# A minibinder at a lipocalin's hydrophobic patch and acidic rim

One phenylalanine stands out on our target, a lipocalin family protein from Nonlabens sp. Several binder side chains gather on it, within a hydrophobic patch bordered by aspartates and glutamates.

Target sequence: MKKFIILFLAITATVFTTSCSDDDEVAPASIQGNWKLTAESEGGVALSLDDCELEQTVSFAAATGSLVILDDDTPPCTYEPLAFTYTLSGTNIEFNVTGIFSFTAQGVIEELTATSLRFRIISDSTDGPIEPGDIIVQTYARQ

Starting minibinder, 68 residues: RLSERDVEEIRRFFLRNVRRRGFFRAILRVIVRYGKSYGFDDDFRDFLRNLFSHYRRRRRLRRLRAAQ

Computed backbone of the complex, before any changes:
Amino acid sequence: MKKFIILFLAITATVFTTSCSDDDEVAPASIQGNWKLTAESEGGVALSLDDCELEQTVSFAAATGSLVILDDDTPPCTYEPLAFTYTLSGTNIEFNVTGIFSFTAQGVIEELTATSLRFRIISDSTDGPIEPGDIIVQTYARQ
Amino acid sequence: RLSERDVEEIRRFFLRNVRRRGFFRAILRVIVRYGKSYGFDDDFRDFLRNLFSHYRRRRRLRRLRAAQ
């Protein structure tokens, strides 16, 4: 009697090494979308932006983008698009202005969340590495 | 195609924007304001490259003198 002892299971099931998925990992926030300027500094000093400057936007698609930059600051302000391509590798971003003028800039993303983007421009095609007093940091909010 | 009057106008516009909005934004504003009018003119592109490089070096020198 008592053949019910049972199988003390050695259950070695190896079954749970599933990381099946990538569904369980939180992906980094995407830079893609539309962003509105909220702050800018030059050489570590915050710039005083007026209402016209604060309407500047940048948009990113997969490899292209558009900076809608202030053209005329007499109200009502006018803006013009500046098309670019970009590459992103880790926190390193490179912008290439397209079309009418060849200009490249290299930046470092300091913050990228679902709602905030901040990057620093550290070099460009006019003079290579940017001196500390000329370094620009821009901060944007997602629209 | 790029006349001396055009060069002087672009230089003045650039320098006003450097004083008011910083160097990087001034570069972008020049590209946006004048790029459509002058297109892919090689003289225009060479002018802009030299303009931006020249004034960036002058800003560096001014900072070095102020630090003495």
């Amino acid at each position: 009697m008592k053949k019910f002892i049972i199988l003390f299971l050695a259950i070695t099931a190896t079954v749970f090494t599933t990381s099946c998925s990538d569904d369980d990992e939180v992906a980094p926030a995407s830079i893609q979308g539309n962003w509105k300027l909220t702050a800018e500094s030059e050489g570590g000093v915050a710039l005083s932006l007026d209402d016209c400057e604060l309407e500047q936007t940048v948009s990113f698609a997969a490899a292209t983008g558009s900076l809608v930059i202030l053209d005329d600051d007499t109200p009502p302000c006018t803006y013009e698009p500046l098309a670019f391509t970009y590459t992103l590798s880790g926190t390193n971003i490179e912008f290439n202005v397209t079309g009418i003028f060849s200009f490249t800039a290299q930046g470092v993303i300091e913050e990228l969340t679902a709602t905030s983007l901040r990057f620093r421009i550290i070099s460009d095609s006019t003079d290579g590495p940017i001196e500390p007093g000329d370094i620009i940091v821009q901060t944007y909010a997602r629209q | 195609r790029l006349s001396e009057r055009d060069v002087e106008e672009i230089r003045r516009f650039f320098l006003r924007n450097v004083r008011r909005r910083g160097f990087f934004r001034a570069i972008l504003r020049v590209i946006v304001r004048y790029g459509k009018s002058y297109g892919f003119d090689d003289d225009f592109r060479d002018f802009l490259r030299n303009l931006f490089s020249h004034y960036r070096r002058r800003r560096r020198l001014r900072r070095l003198r102020a630090a003495q």

However plausible they look, all the structures and binding effects here are computed, not measured. Each mutant carries substitutions in the binder, and is made from and compared with the best design so far, which we call the reference.

## Helix 3 and the hydrophobic patch

Binder Arg56, in helix 3, forms a salt bridge with target Asp124, hydrogen-bonds to Thr126 and rests against Asp127. Is Arg56Asp expected to bind more strongly or more weakly than the reference?

Prediction: Much more weakly. The mutant cannot be placed on the target with confidence, so its contacts are unknown. A carboxylate facing two aspartates probably turns attraction into repulsion.

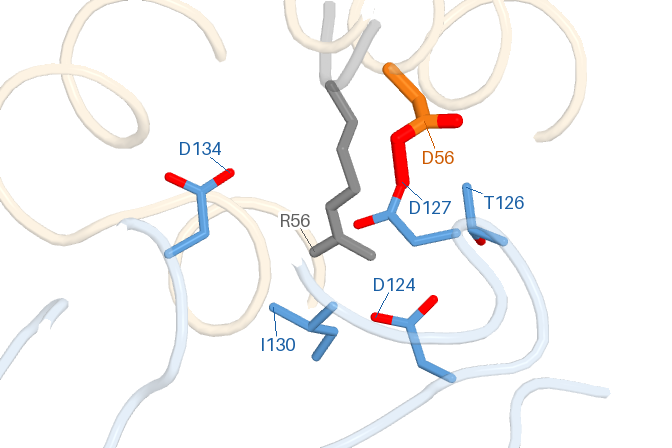
Arg56Asp, with the old side chain gray, the new one orange and target residues, including Asp124, Thr126 and Asp127, blue. Dashes in these pictures mark polar contacts in a single prediction; only those that persist from model to model count as bonds in the text.

Binder Leu28, in helix 2, lies against target Ile69, Leu82 and Phe103, while Arg63, in helix 3, touches target Gly133 and pairs with Asp134. Is Leu28Met+Arg63His predicted to be the better binder?

Prediction: No, worse. Met28 retains only Phe103, and His63 only Gly133. Either the reduced packing or the missing salt bridge could be responsible.

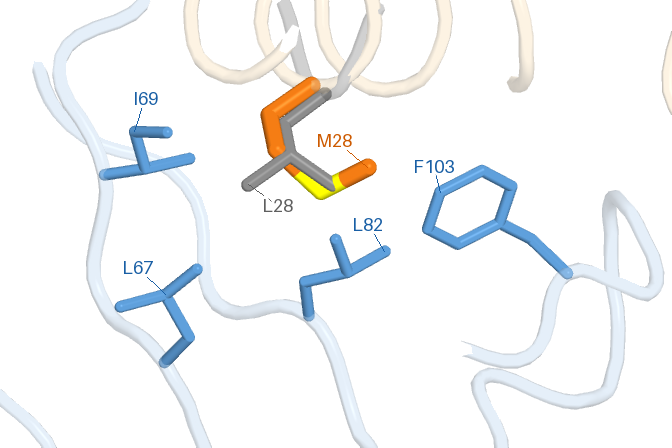
Leu28Met beside target Leu67, Ile69, Leu82 and Phe103.

Binder Ile27, in helix 2, also leans on target Phe103. Is Ile27Met a modelled improvement over the reference?

Prediction: Yes, and it becomes the reference. Met27 still meets Phe103, and binder Lys36 gains contact with target Ile100. The longer, flexible side chain may settle more comfortably against the ring.

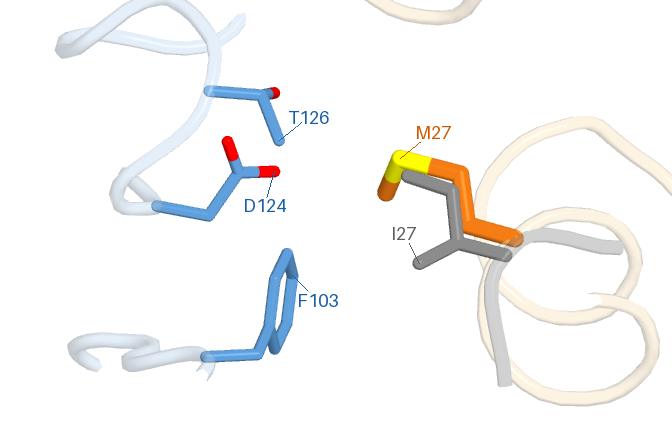
Ile27Met beside target Phe103, Asp124 and Thr126.

Binder Phe23, in helix 2, hydrogen-bonds through its backbone to target Glu42. Would we expect Phe23Leu to mature affinity?

Prediction: No, affinity stays about flat, and Phe23 remains. Leucine preserves the bond and touches target Asp134, while binder Arg21 loses its packing against target Asp73. A backbone bond presumably asks little of the side chain.

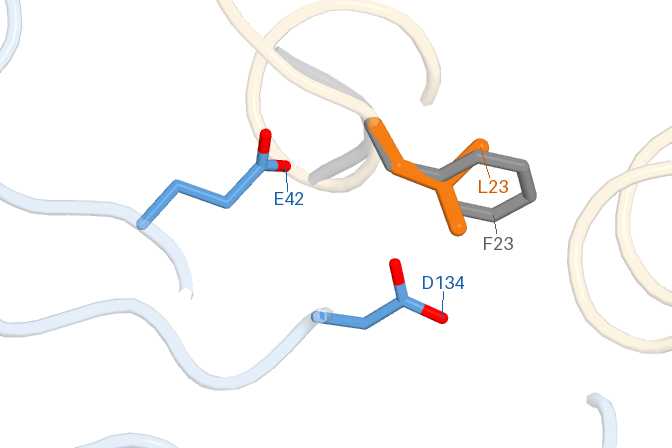
Phe23Leu beside target Glu42 and Asp134.

## The binder's loop and the acidic rim

Binder Gly39, in the loop after helix 2, only grazes target Ile100 and Phe101. Is Gly39Lys computed to be a stronger or weaker binder?

Prediction: Weaker. The lysine finds no lasting partner, and binder Lys36 loses target Ile100. Perhaps the loop needs glycine's backbone freedom.

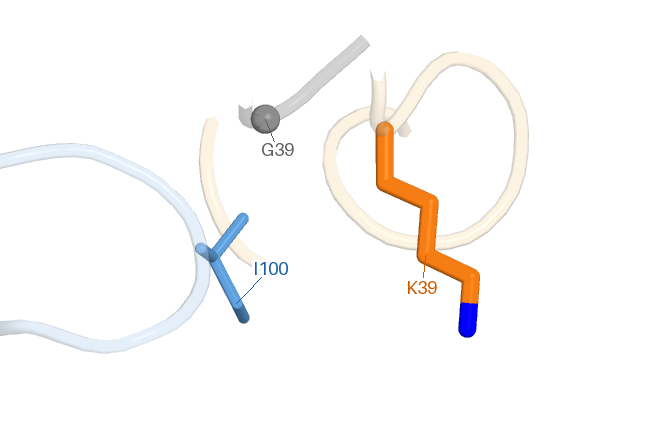
Gly39Lys near target Ile100.

Binder Arg20, in helix 1, pairs with target Asp73. Binder Arg63 pairs with target Asp134 and meets Gly133, hydrogen-bonding to its backbone. Is Arg20Gln+Arg63Tyr predicted to bind better?

Prediction: No, far worse. Gln20 has no stable contact. Tyr63 keeps the Gly133 interactions, touches target Glu131 and hydrogen-bonds to Asp134. These contacts apparently fail to compensate for the lost salt bridges, though we cannot apportion the cost between the substitutions.

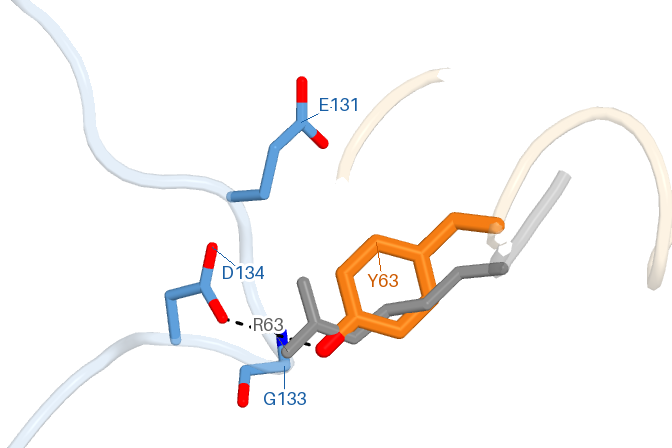
Arg63Tyr beside target Glu131, Gly133 and Asp134.

Now take binder Arg63 alone, with those same contacts to target Gly133 and Asp134. Is Arg63Gly a computed improvement?

Prediction: No, a large step backward. Glycine makes no steady contact, and binder Phe24 and Lys36 lose target Phe103 and Ile100, respectively. Removing the side chain may cost both local contact and helix stability, since glycine favors helices poorly.

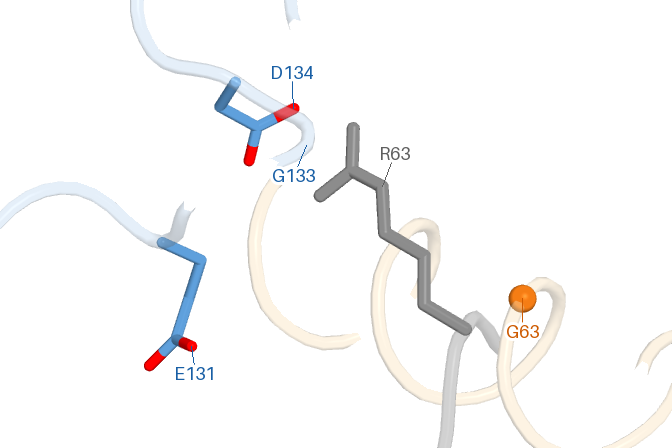
Arg63Gly near target Glu131, Gly133 and Asp134.

Binder Arg25, in helix 2, forms a salt bridge with target Glu40 and hydrogen-bonds to Gln56. Would Arg25Ile be expected to mature affinity?

Prediction: Yes, affinity improves, and we carry it forward. Ile25 only brushes target Glu40, Ile69 and Gln138, but watch its neighbors. Binder Arg21 gives up its salt bridge to target Glu53 and takes over Glu40 and Gln56, while binder Arg20 switches from target Asp73 to Glu53. Thinning a crowd of arginines may let the others pair more favorably.

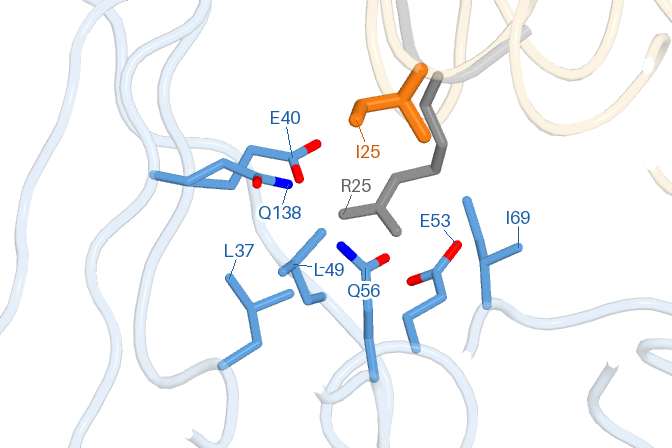
Arg25Ile with target residues including Glu40, Glu53, Gln56, Ile69 and Gln138.

In helix 3, binder Arg56 pairs with target Asp124 and touches Asp127, while binder Arg59 bridges target Glu42 and Asp134. Is Arg56Glu+Arg59Ala modelled as a stronger or weaker binder?

Prediction: Much weaker. Glu56 lies against the like-charged Asp127, and Ala59 has no consistent partner. Repulsion would agree with Arg56Asp, although losing Arg59 may contribute too.

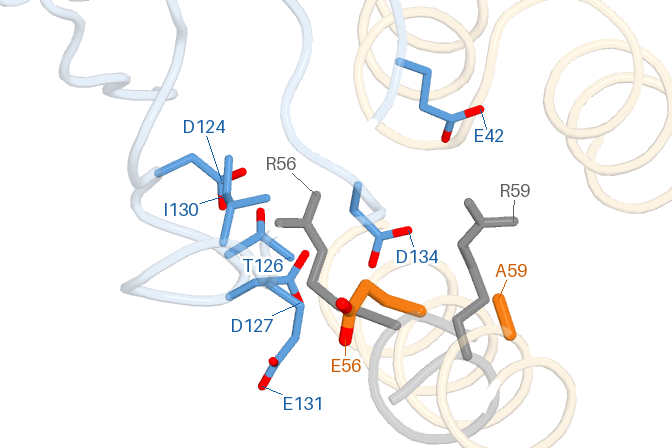
Arg56Glu+Arg59Ala with target residues including Glu42, Asp124, Asp127 and Asp134.

## The contact faces of helices 2 and 3

Return to binder Phe23 and its backbone bond to target Glu42. Is Phe23Gln predicted to be the better binder?

Prediction: No, comparable, so the reference stands. Gln23 merely skims target Glu42 and Asp134. Both the backbone bond and binder Arg59's salt bridge to Glu42 disappear, suggesting that neither is essential.

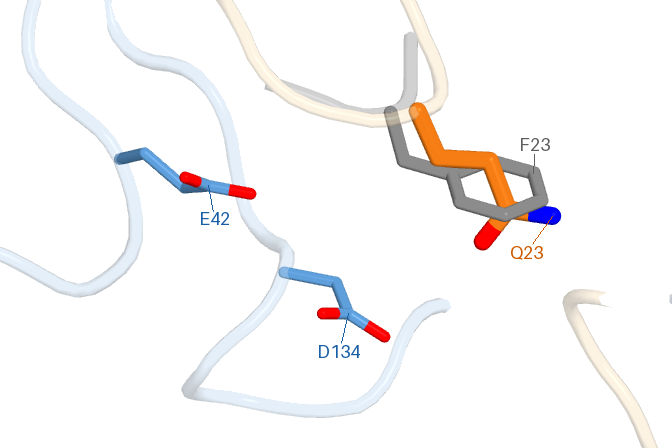
Phe23Gln near target Glu42 and Asp134.

In helix 3, binder Arg45 lightly touches target Ile100 and Phe101, and binder Ser53 has no regular partner. Is Arg45Gln+Ser53Arg an expected improvement?

Prediction: Yes, and both substitutions enter the reference. Gln45 settles against Phe101, while Arg53 hydrogen-bonds to the backbone of target Thr126 and pairs with Asp127, which binder Arg56 no longer packs against. Another positive charge should suit this acidic stretch, but neither substitution is tested alone.

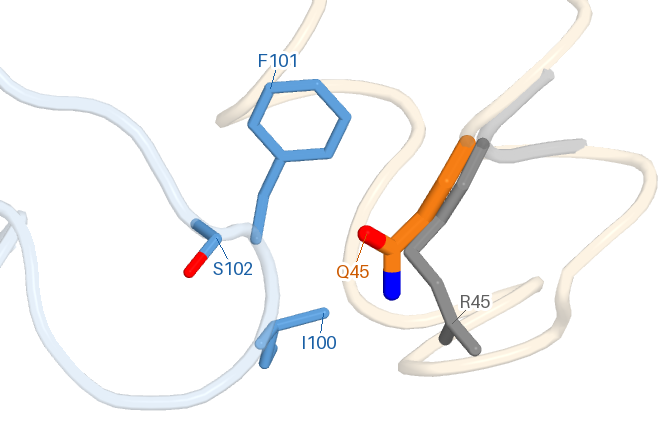
Arg45Gln beside target Ile100, Phe101 and Ser102.

Binder Phe24, in helix 2, nestles among target Phe103, Ala105, Ile121 and Ile136. Would Phe24Trp raise the computed affinity?

Prediction: No, it erodes affinity. Yet tryptophan keeps those partners, adds target Ile130 and hydrogen-bonds to Asp124. The local contacts do not explain the decline. The larger ring may shift the binder, whose Arg16 loses a salt bridge to target Asp73.

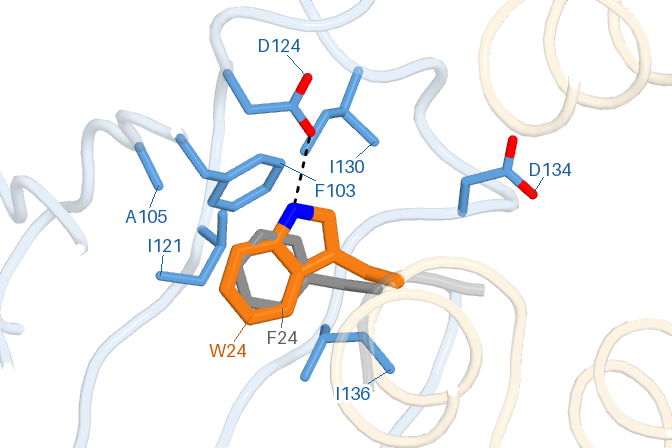
Phe24Trp among target residues including Phe103, Ile121, Asp124, Ile130 and Ile136.

In the present reference, binder Leu28 rests only against target Phe103. Is Leu28Ile expected to bind more strongly or more weakly?

Prediction: Neither, it is about on par, and leucine stays. Isoleucine meets the same ring, so the branching of the side chain seems to matter little.

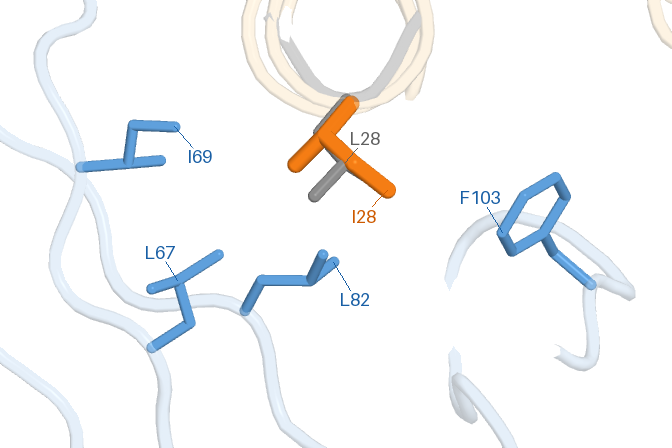
Leu28Ile beside target Leu67, Ile69, Leu82 and Phe103.

Binder Arg63 still holds target Gly133 and pairs with Asp134. Is Arg63Glu predicted to be the better binder?

Prediction: No, comparable, and arginine stays. Glu63 gives up those contacts and touches target Glu131. Elsewhere some contacts vanish, while binder Leu28, Gln45 and Phe52 gain target Ile69, Ile100 and Phe101, respectively. Recall Arg63Gly: a helix-friendly side chain may matter more here than charge, though the reference has changed in between.

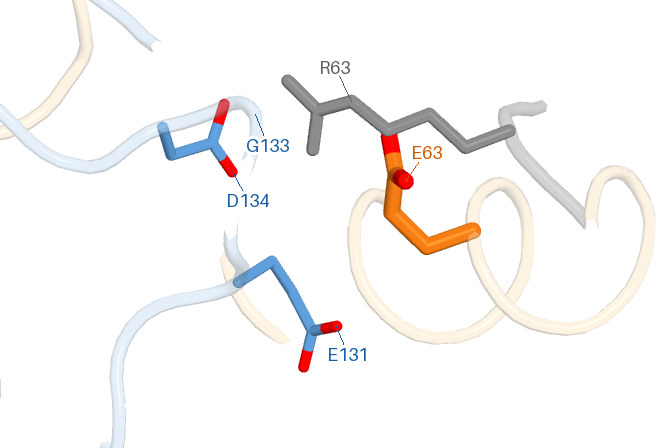
Arg63Glu beside target Glu131, Gly133 and Asp134.

## Around target Phe101 and Phe103

Binder Phe40, in the loop, lies against target Gly99 and Ile100. Is Phe40Trp a modelled improvement?

Prediction: No, it is on par and is not kept. Tryptophan retains Ile100 and exchanges Gly99 for target Phe101, apparently an even trade.

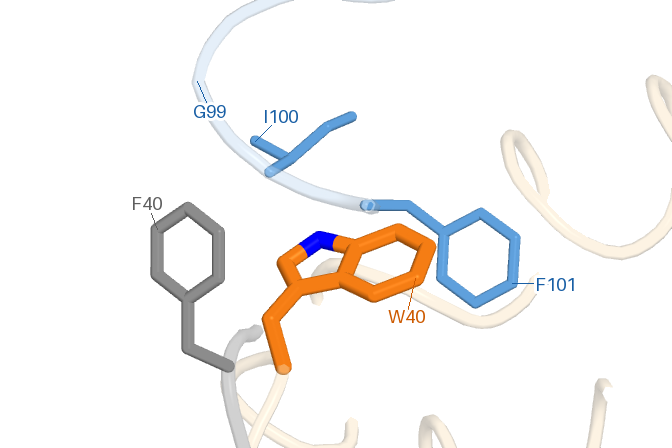
Phe40Trp beside target Gly99, Ile100 and Phe101.

Consider again binder Leu28, resting on target Phe103. Would Leu28Val be expected to mature affinity?

Prediction: No, affinity stays about flat, and the reference is unchanged. The shorter valine loses Phe103 and only grazes target Leu67, Ile69 and Leu82. Neighboring binder residues probably cover the ring well enough.

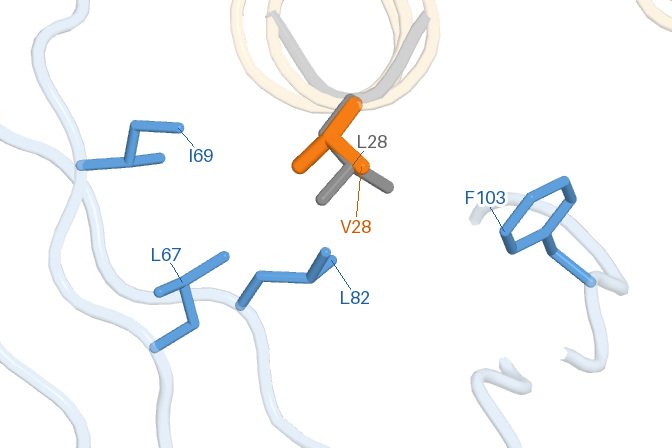
Leu28Val near target Leu67, Ile69, Leu82 and Phe103.

## The whole interface

The best design overall is Arg25Ile+Ile27Met+Arg45Gln+Ser53Arg. It is predicted to bind far better than the starting design, with a confidently modelled interface.

Final sequence: RLSERDVEEIRRFFLRNVRRRGFFIAMLRVIVRYGKSYGFDDDFQDFLRNLFRHYRRRRRLRRLRAAQ

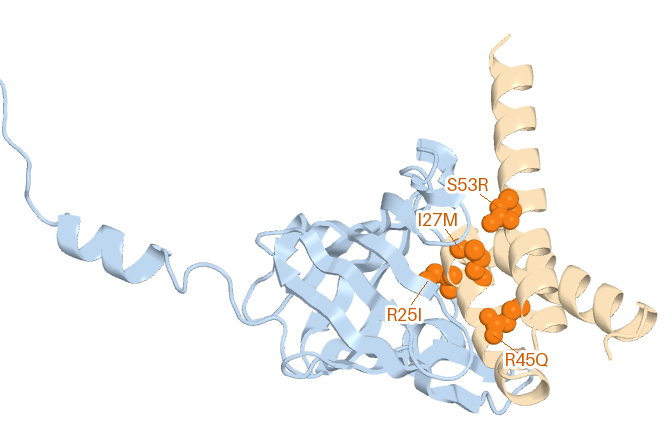
The final complex, with the target pale blue, the binder pale orange and the side chains that differ from the start as orange spheres.

So what does this target want? The predictions favor a hydrophobic helix face over target Phe103, supplied by binder Phe24, Met27, Leu28 and Ile31, with Ile31, Gln45 and Leu48 covering target Phe101. They prefer methionine to isoleucine at binder position 27 and phenylalanine to tryptophan at 24. Position 28 accepts leucine, isoleucine or valine, 40 accepts either aromatic tried, and 23 is tolerant.

Around that patch, they favor well-placed positive charge: binder Arg56 at target Asp124, supported by binder Arg53 and Arg59, whose separate contributions are untested. Binder Arg20 and Arg21 serve the acids around target Glu40 and Glu53, with isoleucine preferred to another arginine at binder position 25.

The predictions argue against an acidic residue at binder position 56, glycine at 63 and lysine in place of Gly39. Neither extra charge nor extra contact guarantees a better predicted binder, so follow what each substitution does to its neighbors.